Review of a nanobody against a DUF1934 family protein

The site on this DUF1934 family protein from Mycoplasma nasistruthionis posed a mixed chemical problem. Its strands carried charged, polar and hydrophobic side chains close together, and its loops ranged from polar to proline-rich. A 115-residue nanobody had to accommodate them all on one surface. Every structure and binding effect described here was predicted by computation, and none was measured.

Target sequence: MNNKIKFKSVFTTLHDNKQQIIQFDAPLTIEEYPEEGFKQLIFNEPKLNQKNIIELYDNKAIFYTDNTTVELLQEGFGDVTINLTVPNNPNPIVMNWFTKVQEFTVSSNYLNFKYQMYSDKDTEAHTEFDLQIEIYQTEAN

Starting nanobody: QVQLVESGGGLVQAGGSLRLSCAASGFSVYRNNMYWYRQAPGKEREWVAAIKRFSDDTEYADSVKGRFTISRDNAKNTVYLQMNSLKPEDTAVYYCYVVENKEYWGQGTQVTVSA

This is the structural model for those sequences.
């Protein structure tokens, strides 16, 4: 049996209500760390072949790509860090944003996170996300 | 609290080798991209090497490619820079760097390569 992830993120820029959808299926590796209280979902985004890792806890989820860390906390603001460090750049380029979760669902085969992203905690949200993840199996060829 | 402590710098003759260490605390070197930078006197700080989080994927500046190797030991939470075939042009203070929740720099370790 091969694990697969169905990933769907609908995100809306709140200034103009423009909506975009990222959706794909991909092979999934699941690594469990029960003594440490989390598991990892490991997959590659297929268009850019970009590695994604989601660390799942009971009360938070952390999303890692090559240059970005998105923290979703069930309560309070999470941190978003984007590191755009490139060769021969004398100064690293770092952007810091924040998340606020409205819905947080974690089960064995389904994840749903509705959250907003902020450039500044004291301003209106910039973007709203509705992220749905299904974990399913297929037979090996 | 996030802390980075470099060590292993020193004086070495051209053609020699040094291994730098960056001991990290307050975060995981496995879960973060880790970088080495250097700054020579009178010059801007420049990127030297990177090791990607969750992998052994590495990248190097053209000036050090083939001579320097970045690595890490997750059990010791430590990042290394193996520097071989050193040149006087490699003389600099070498810094360990991470972006965890914000940017963190180590104190630096001096490497001096004599002719």
């Amino acid at each position: 049996m091969n694990n697969k992830i169905k990933f769907k993120s609908v995100f809306t820029t709140l200034h103009d209500n423009k909506q975009q959808i990222i959706q794909f299926d991909a092979p999934l590796t699941i690594e469990e760390y029960p003594e440490e209280g989390f598991k990892q979902l490991i997959f590659n985004e297929p268009k850019l072949n970009q590695k994604n890792i989601i660390e799942l806890y009971d009360n938070k989820a952390i999303f890692y790509t090559d240059n970005t860390t998105v923290e979703l906390l069930q309560e309070g603001f999470g941190d978003v860090t984007i590191n755009l460090t490139v060769p021969n750049n004398p100064n690293p380029i770092v952007m810091n944003w924040f998340t606020k979760v409205q819905e947080f669902t974690v089960s064995s085969n389904y994840l749903n996170f509705k959250y907003q992203m902020y450039s500044d905690k004291d301003t209106e949200a910039h973007t709203e996300f509705d992220l749905q993840i299904e974990i399913y199996q297929t037979e090996a060829n | 609290q996030v802390q980075l402590v470099e060590s292993g710098g020193g004086l070495v003759q051209a053609g020699g080798s040094l291994r730098l260490s960056c001991a990290a605390s307050g975060f995981s070197v496995y879960r973060n991209n880790m970088y080495w930078y250097r700054q020579a006197p009178g010059k801007e700080r420049e990127w030297v090497a990177a090791i990607k989080r969750f992998s052994d994927d590495t990248e190097y500046a053209d000036s050090v490619k083939g001579r320097f190797t970045i690595s890490r030991d997750n059990a010791k939470n430590t990042v290394y820079l193996q520097m071989n075939s050193l040149k006087p042009e490699d003389t600099a203070v070498y810094y360990c760097y991470v972006v965890e929740n914000k940017e963190y720099w180590g104190q630096g370790t001096q490497v001096t390569v004599s002719a």

Numbering runs sequentially along each chain, without an antibody scheme. All replacements were in the binder, and each variant was built on and compared with the baseline, the best design up to that point.

Variant 1. N33H replaced a CDR1 asparagine that hydrogen-bonded to the backbone of target Asp66. The model indicated that the binder would bind better, and this became the baseline. Histidine kept that bond and binder Trp47 reached target Asn88, but other contacts disappeared, including the bond from binder Tyr35 to target Asn83. The contacts did not clearly explain the gain.

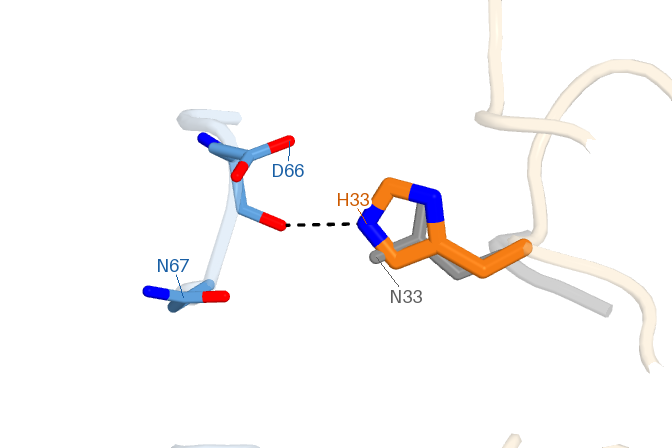
N33H beside target Asp66 and Asn67, with the old side chain gray, the new one orange and target residues blue, as in all close-ups. Dashes in these pictures mark polar contacts in a single prediction; the text follows the consensus of the predictions, so the two can differ.

Variant 2. R31N replaced a CDR1 arginine that lay against target Glu55 and formed a salt bridge with it. Per the model, this probably impaired recognition severely, and the baseline stood. No reliable binding arrangement emerged. Asparagine is short and neutral, so losing the charge pair was the likely cause.

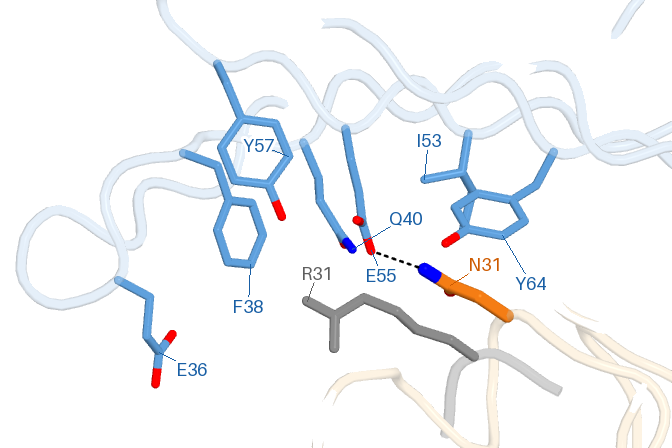
R31N with target Phe38, Glu55 and Tyr64.

Variant 3. E59D shortened a CDR2 glutamate that only grazed target Pro87. In predicted binding, the variant was about level with the baseline, and it was not adopted. Aspartate grazed the same proline, suggesting that the length of this peripheral acid mattered little.

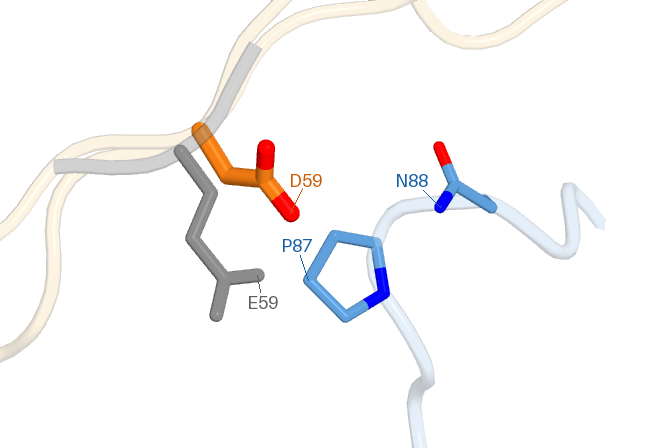
E59D with target Pro87 and Asn88.

Variant 4. R53Q in CDR2 was combined with Y97W in CDR3. Binder Arg53 had rested on target Tyr64 and hydrogen-bonded to Thr69 and the backbone of Thr65 and Thr68, while binder Tyr97 had rested on target Pro92. The computed association was disfavored relative to the baseline, and both replacements were dropped. Glutamine kept the hydrogen bonds but lost the tyrosine contact, and tryptophan moved to target Val94. The binder shifted, taking its Trp47 off target Pro87 and Asn88. Either replacement could have been responsible.

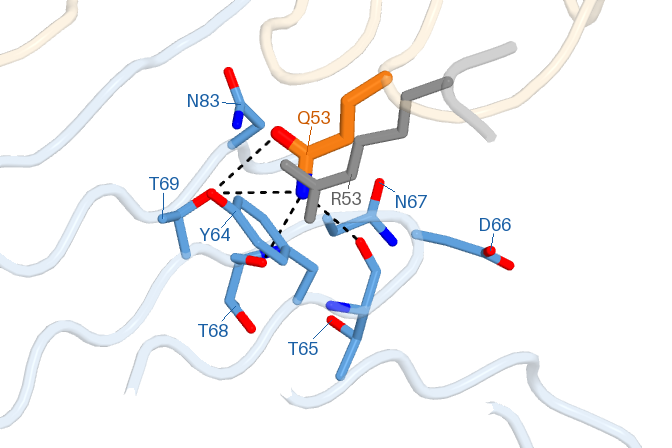
R53Q with target Tyr64, Thr65, Thr68 and Thr69.

Variant 5. R31K changed the CDR1 partner of target Glu55, and E103Q neutralized a CDR3 glutamate then lying against target Pro92. Predicted affinity went up, and both were carried forward. Lysine preserved the salt bridge, and glutamine settled on target Val94. Binder Tyr37 and Trp105 now contacted target Pro92, and binder Tyr35 regained its bond to target Asn83. Removing a charge beside nonpolar residues may have helped, though neither replacement was tested alone.

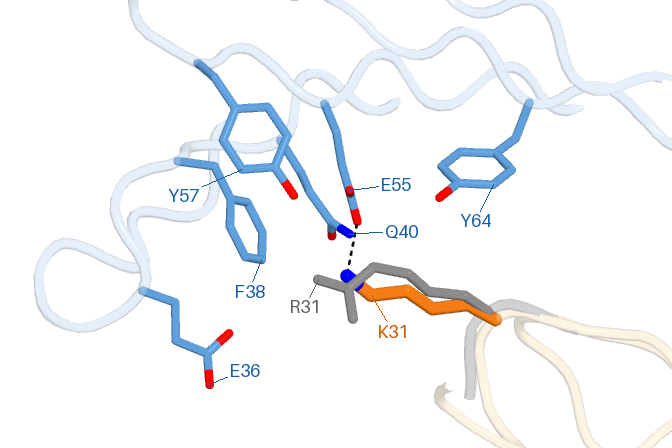
R31K with target Phe38, Glu55 and Tyr64.

Variant 6. R53H replaced the CDR2 arginine spanning target Tyr64, Thr65, Thr68 and Thr69. Binding was predicted to be weaker, so arginine stayed. Histidine still met target Tyr64 and bonded to the backbone of Thr65 and Asp66, but no longer bonded to Thr68 or Thr69. Binder Phe54 also lost its backbone bond to target Lys51. The compact ring apparently could not match arginine's reach.

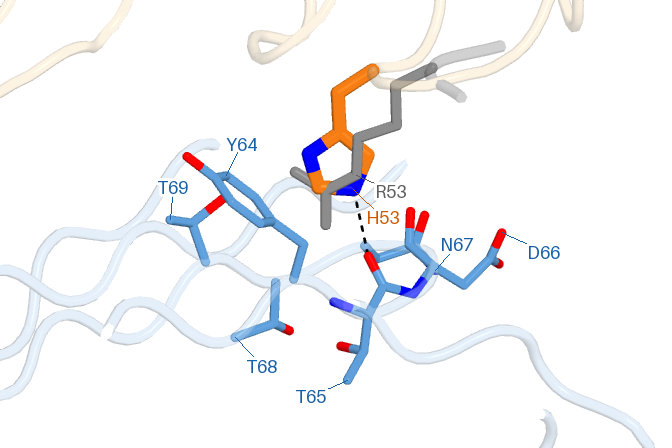
R53H with target Tyr64, Thr65, Asp66, Thr68 and Thr69.

Variant 7. Y35L was paired with E59D. In CDR1, Tyr35 had hydrogen-bonded to target Asn83 and leaned on Thr85, while CDR2 Glu59 had only brushed target Pro87. Per the model, the pair probably impaired recognition, and neither was kept. Leucine made no lasting contact, and aspartate still brushed the proline. Since E59D alone had been about neutral on an earlier baseline, losing the tyrosine's ring and hydroxyl was the likelier cause.

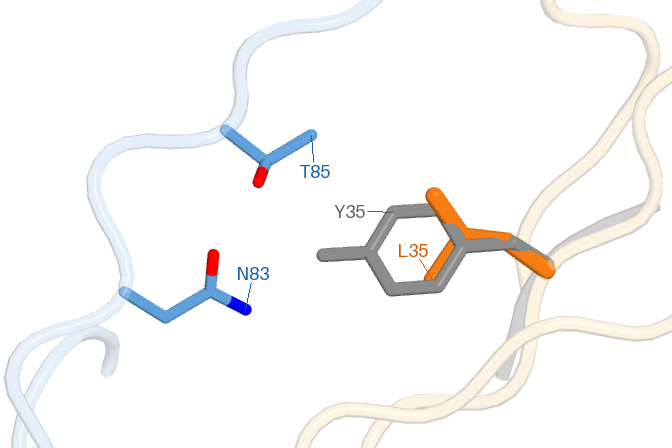
Y35L with target Asn83 and Thr85.

Variant 8. H33D placed an acid in CDR1, where histidine had bonded to the backbone of target Asp66. The modelled binder was superior to the baseline and took its place. Aspartate itself only skimmed target Asn83, and binder Val99 lost contact with that residue. However, binder Lys52 gained a bond to the backbone of target Asp66, and binder Arg45 gained one to target Asn91. The benefit may have been indirect, perhaps through the positioning of Lys52.

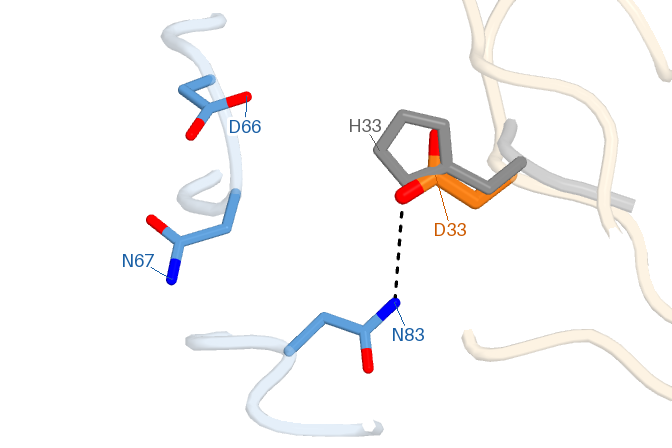
H33D with target Asp66, Asn67 and Asn83.

Variant 9. Y35I and Y97E replaced the CDR1 tyrosine at target Asn83 and Thr85 and the CDR3 tyrosine at target Pro92. The computed association was strongly disfavored, and the baseline was retained. Neither new side chain held a contact, and framework Tyr37, Glu44 and Arg45 lost theirs with target Pro92, Pro90 and Asn91, respectively. Aromatic rings fit well against proline, whereas a carboxylate offers little there, but the two replacements could not be separated.

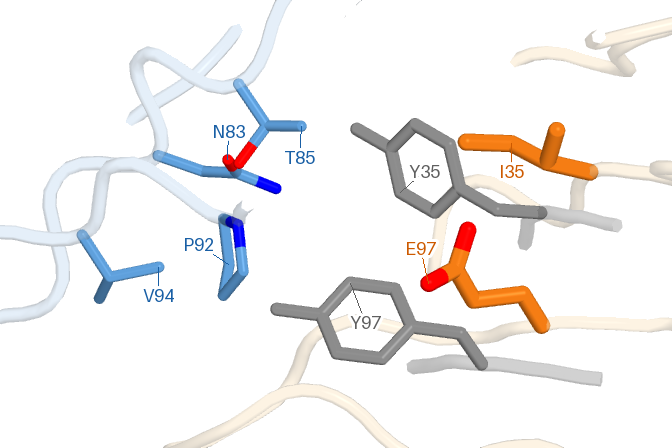
Y35I and Y97E with target Asn83, Thr85, Pro92 and Val94.

Variant 10. F54G was combined with V99E. In CDR2, Phe54 had sat against target Ile53 and Tyr64, with its backbone bonded to Lys51, and CDR3 Val99 had touched target Val94. Predicted affinity fell sharply, and both were discarded. The binder docked differently, with neither position steadily engaged. Deleting a ring and putting charge against a valine could each have disrupted hydrophobic packing.

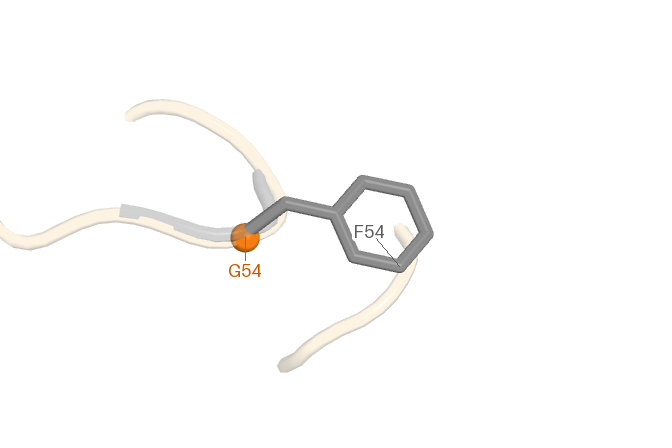
F54G, with the old binder laid onto the new pose and no target residue close enough to be drawn.

Variant 11. R53H was tried again, now with Asp33 in the binder, removing the arginine that engaged target Tyr64, Thr65, Thr68 and Thr69. The model indicated far poorer binding, and the baseline stood. This time it found no dependable pose. The larger penalty suggested that reliance on the arginine varied with the surrounding residues.

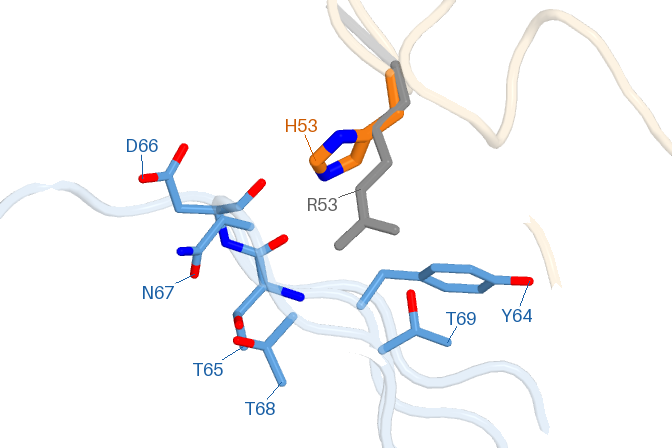
R53H laid onto the baseline pose, with target Tyr64, Thr65, Thr68 and Thr69.

Variant 12. K52R and F54H both altered CDR2. Binder Lys52 had lain against target Asp66, forming a salt bridge and a bond to its backbone, while binder Phe54 had engaged target Lys51, Ile53 and Tyr64. Per the model, recognition was probably much impaired, and neither was adopted. The complex could not be placed with confidence. Arginine's bulkier tip or histidine's more polar ring might have been at fault.

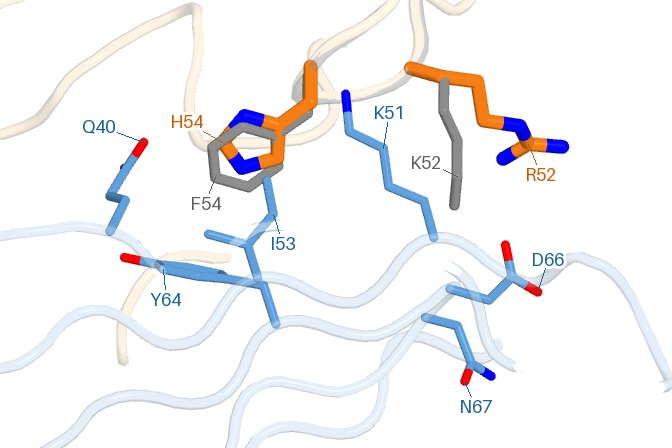
K52R and F54H laid onto the baseline pose, with target Lys51, Ile53, Tyr64 and Asp66.

Variant 13. Y35S replaced the CDR1 tyrosine at target Asn83 and Thr85, and Q103L replaced the CDR3 glutamine at target Val94. In predicted binding, the variant was inferior to the baseline and was set aside. Leucine touched both target Pro92 and Val94, but serine held no contact, and binder Arg45 lost its bond to target Asn91. Serine's hydroxyl was presumably too close to the backbone to stand in for tyrosine's, although leucine's own effect remained unknown.

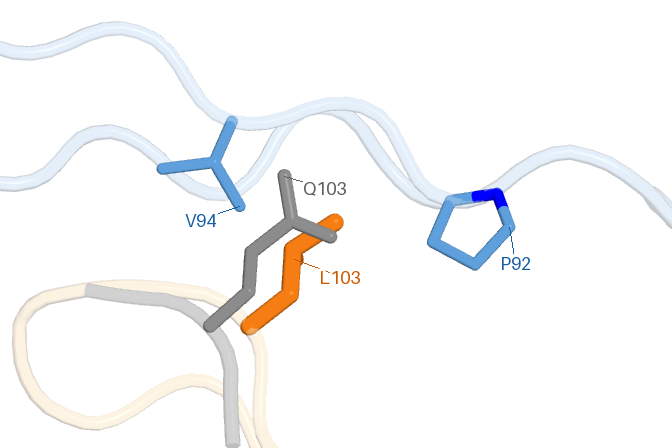
Q103L with target Pro92 and Val94.

Variant 14. R53Q, now alone, replaced the CDR2 arginine that met target Tyr64 and the neighboring threonines. The computed association was heavily disfavored, so arginine remained. No trustworthy pose was obtained. Together with the histidine results, this suggested that hydrogen bonding alone was insufficient without arginine's length or charge.

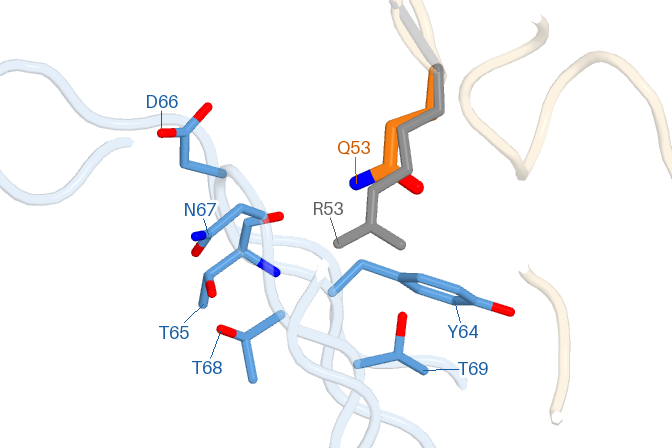
R53Q laid onto the baseline pose, with target Tyr64, Thr65, Thr68 and Thr69.

Variant 15. F54I put a branched aliphatic side chain in place of the CDR2 ring lying on target Ile53 and Tyr64. Predicted affinity dropped steeply, and the baseline was unchanged. Isoleucine touched target Lys51, Ile53, Tyr64 and Thr65, but the backbone bond to Lys51 was gone and the binder shifted. Binder Tyr35 left target Asn83 and Thr85, and binder Tyr37 left target Pro92. The flat ring seemed to set the alignment of the wider interface in a way that hydrophobicity alone could not.

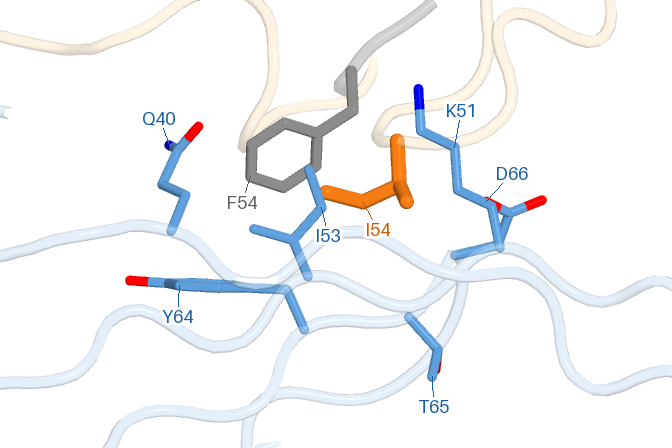
F54I with target Lys51, Ile53, Tyr64 and Thr65.

Variant 16. F54G, on its own, removed the same CDR2 side chain from target Ile53 and Tyr64. The binder was predicted to bind far worse, and phenylalanine stayed. The model settled on no credible arrangement. Losing the ring, perhaps with added loop flexibility, thus appeared sufficient to explain variant 10, leaving the effect of V99E unresolved.

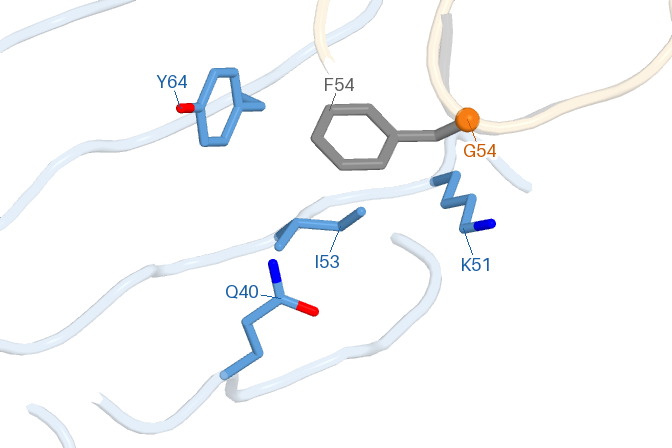
F54G laid onto the baseline pose, with target Lys51, Ile53 and Tyr64.

Variant 17. E100G and N101L changed adjacent CDR3 residues. Binder Glu100 had only grazed target Thr81, and binder Asn101 had made marginal contact with target Asp79, Thr81 and Asn96. Per the model, the pair probably enhanced recognition, and both were kept. Both new residues bonded through their backbones to target Thr81, and leucine lay against target Thr69, Glu71 and Asp79. Binder Lys102 gained a salt bridge to target Asp79, binder Gln103 bonded to target Asn96, and binder Val99 returned to target Asn83, although binder Phe54 lost its bond to target Lys51. Shedding an acid near target carboxylates, adding flexibility and supplying a nonpolar side chain may together have let CDR3 settle onto the strands.

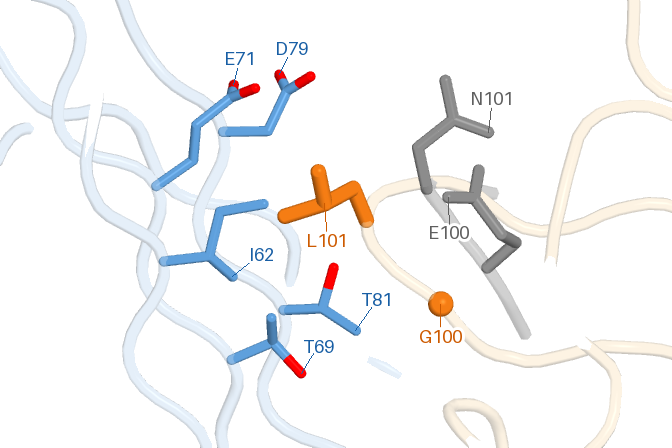
E100G and N101L with target Thr69, Glu71, Asp79 and Thr81.

Variant 17 was the best design overall. It carried R31K, N33D (by way of histidine), E100G, N101L and E103Q. Its predicted binding was far better than that of the starting nanobody, and its interface was modelled with confidence.

Final nanobody: QVQLVESGGGLVQAGGSLRLSCAASGFSVYKNDMYWYRQAPGKEREWVAAIKRFSDDTEYADSVKGRFTISRDNAKNTVYLQMNSLKPEDTAVYYCYVVGLKQYWGQGTQVTVSA

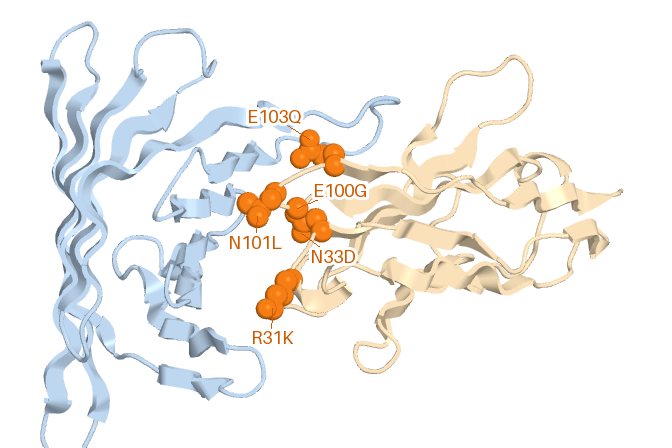
The final complex, with the target pale blue, the binder pale orange and side chains that differ from the start shown as orange spheres.

For this target, the predictions favored an interface anchored by binder Phe54 on target Ile53 and Tyr64, and by binder Arg53 reaching from that tyrosine to Thr65, Thr68 and Thr69. They also favored a long, positive side chain at binder position 31 for target Glu55, and tyrosine at binder position 35 for target Asn83 and Thr85. Aspartate was preferred at binder position 33, where it bonded to target Asn83 in the final model, while binder Lys52 paired with target Asp66.

In CDR3, the favored combination was Val99, Gly100, Leu101, Lys102 and Gln103, which supplied backbone bonds to target Thr81, a countercharge for Asp79 and packing on Val94. Binder Tyr37, Trp47, Tyr97 and Trp105 covered target Pro87 and Pro92 with aromatic rings, though none was tested individually. Binder position 59 accepted either acid.

The predictions argued most clearly against a short, neutral residue at binder position 31, a shorter substitute for Arg53, or removal of the Phe54 ring. Every variant lacking Tyr35 also fared worse, although each carried a second replacement.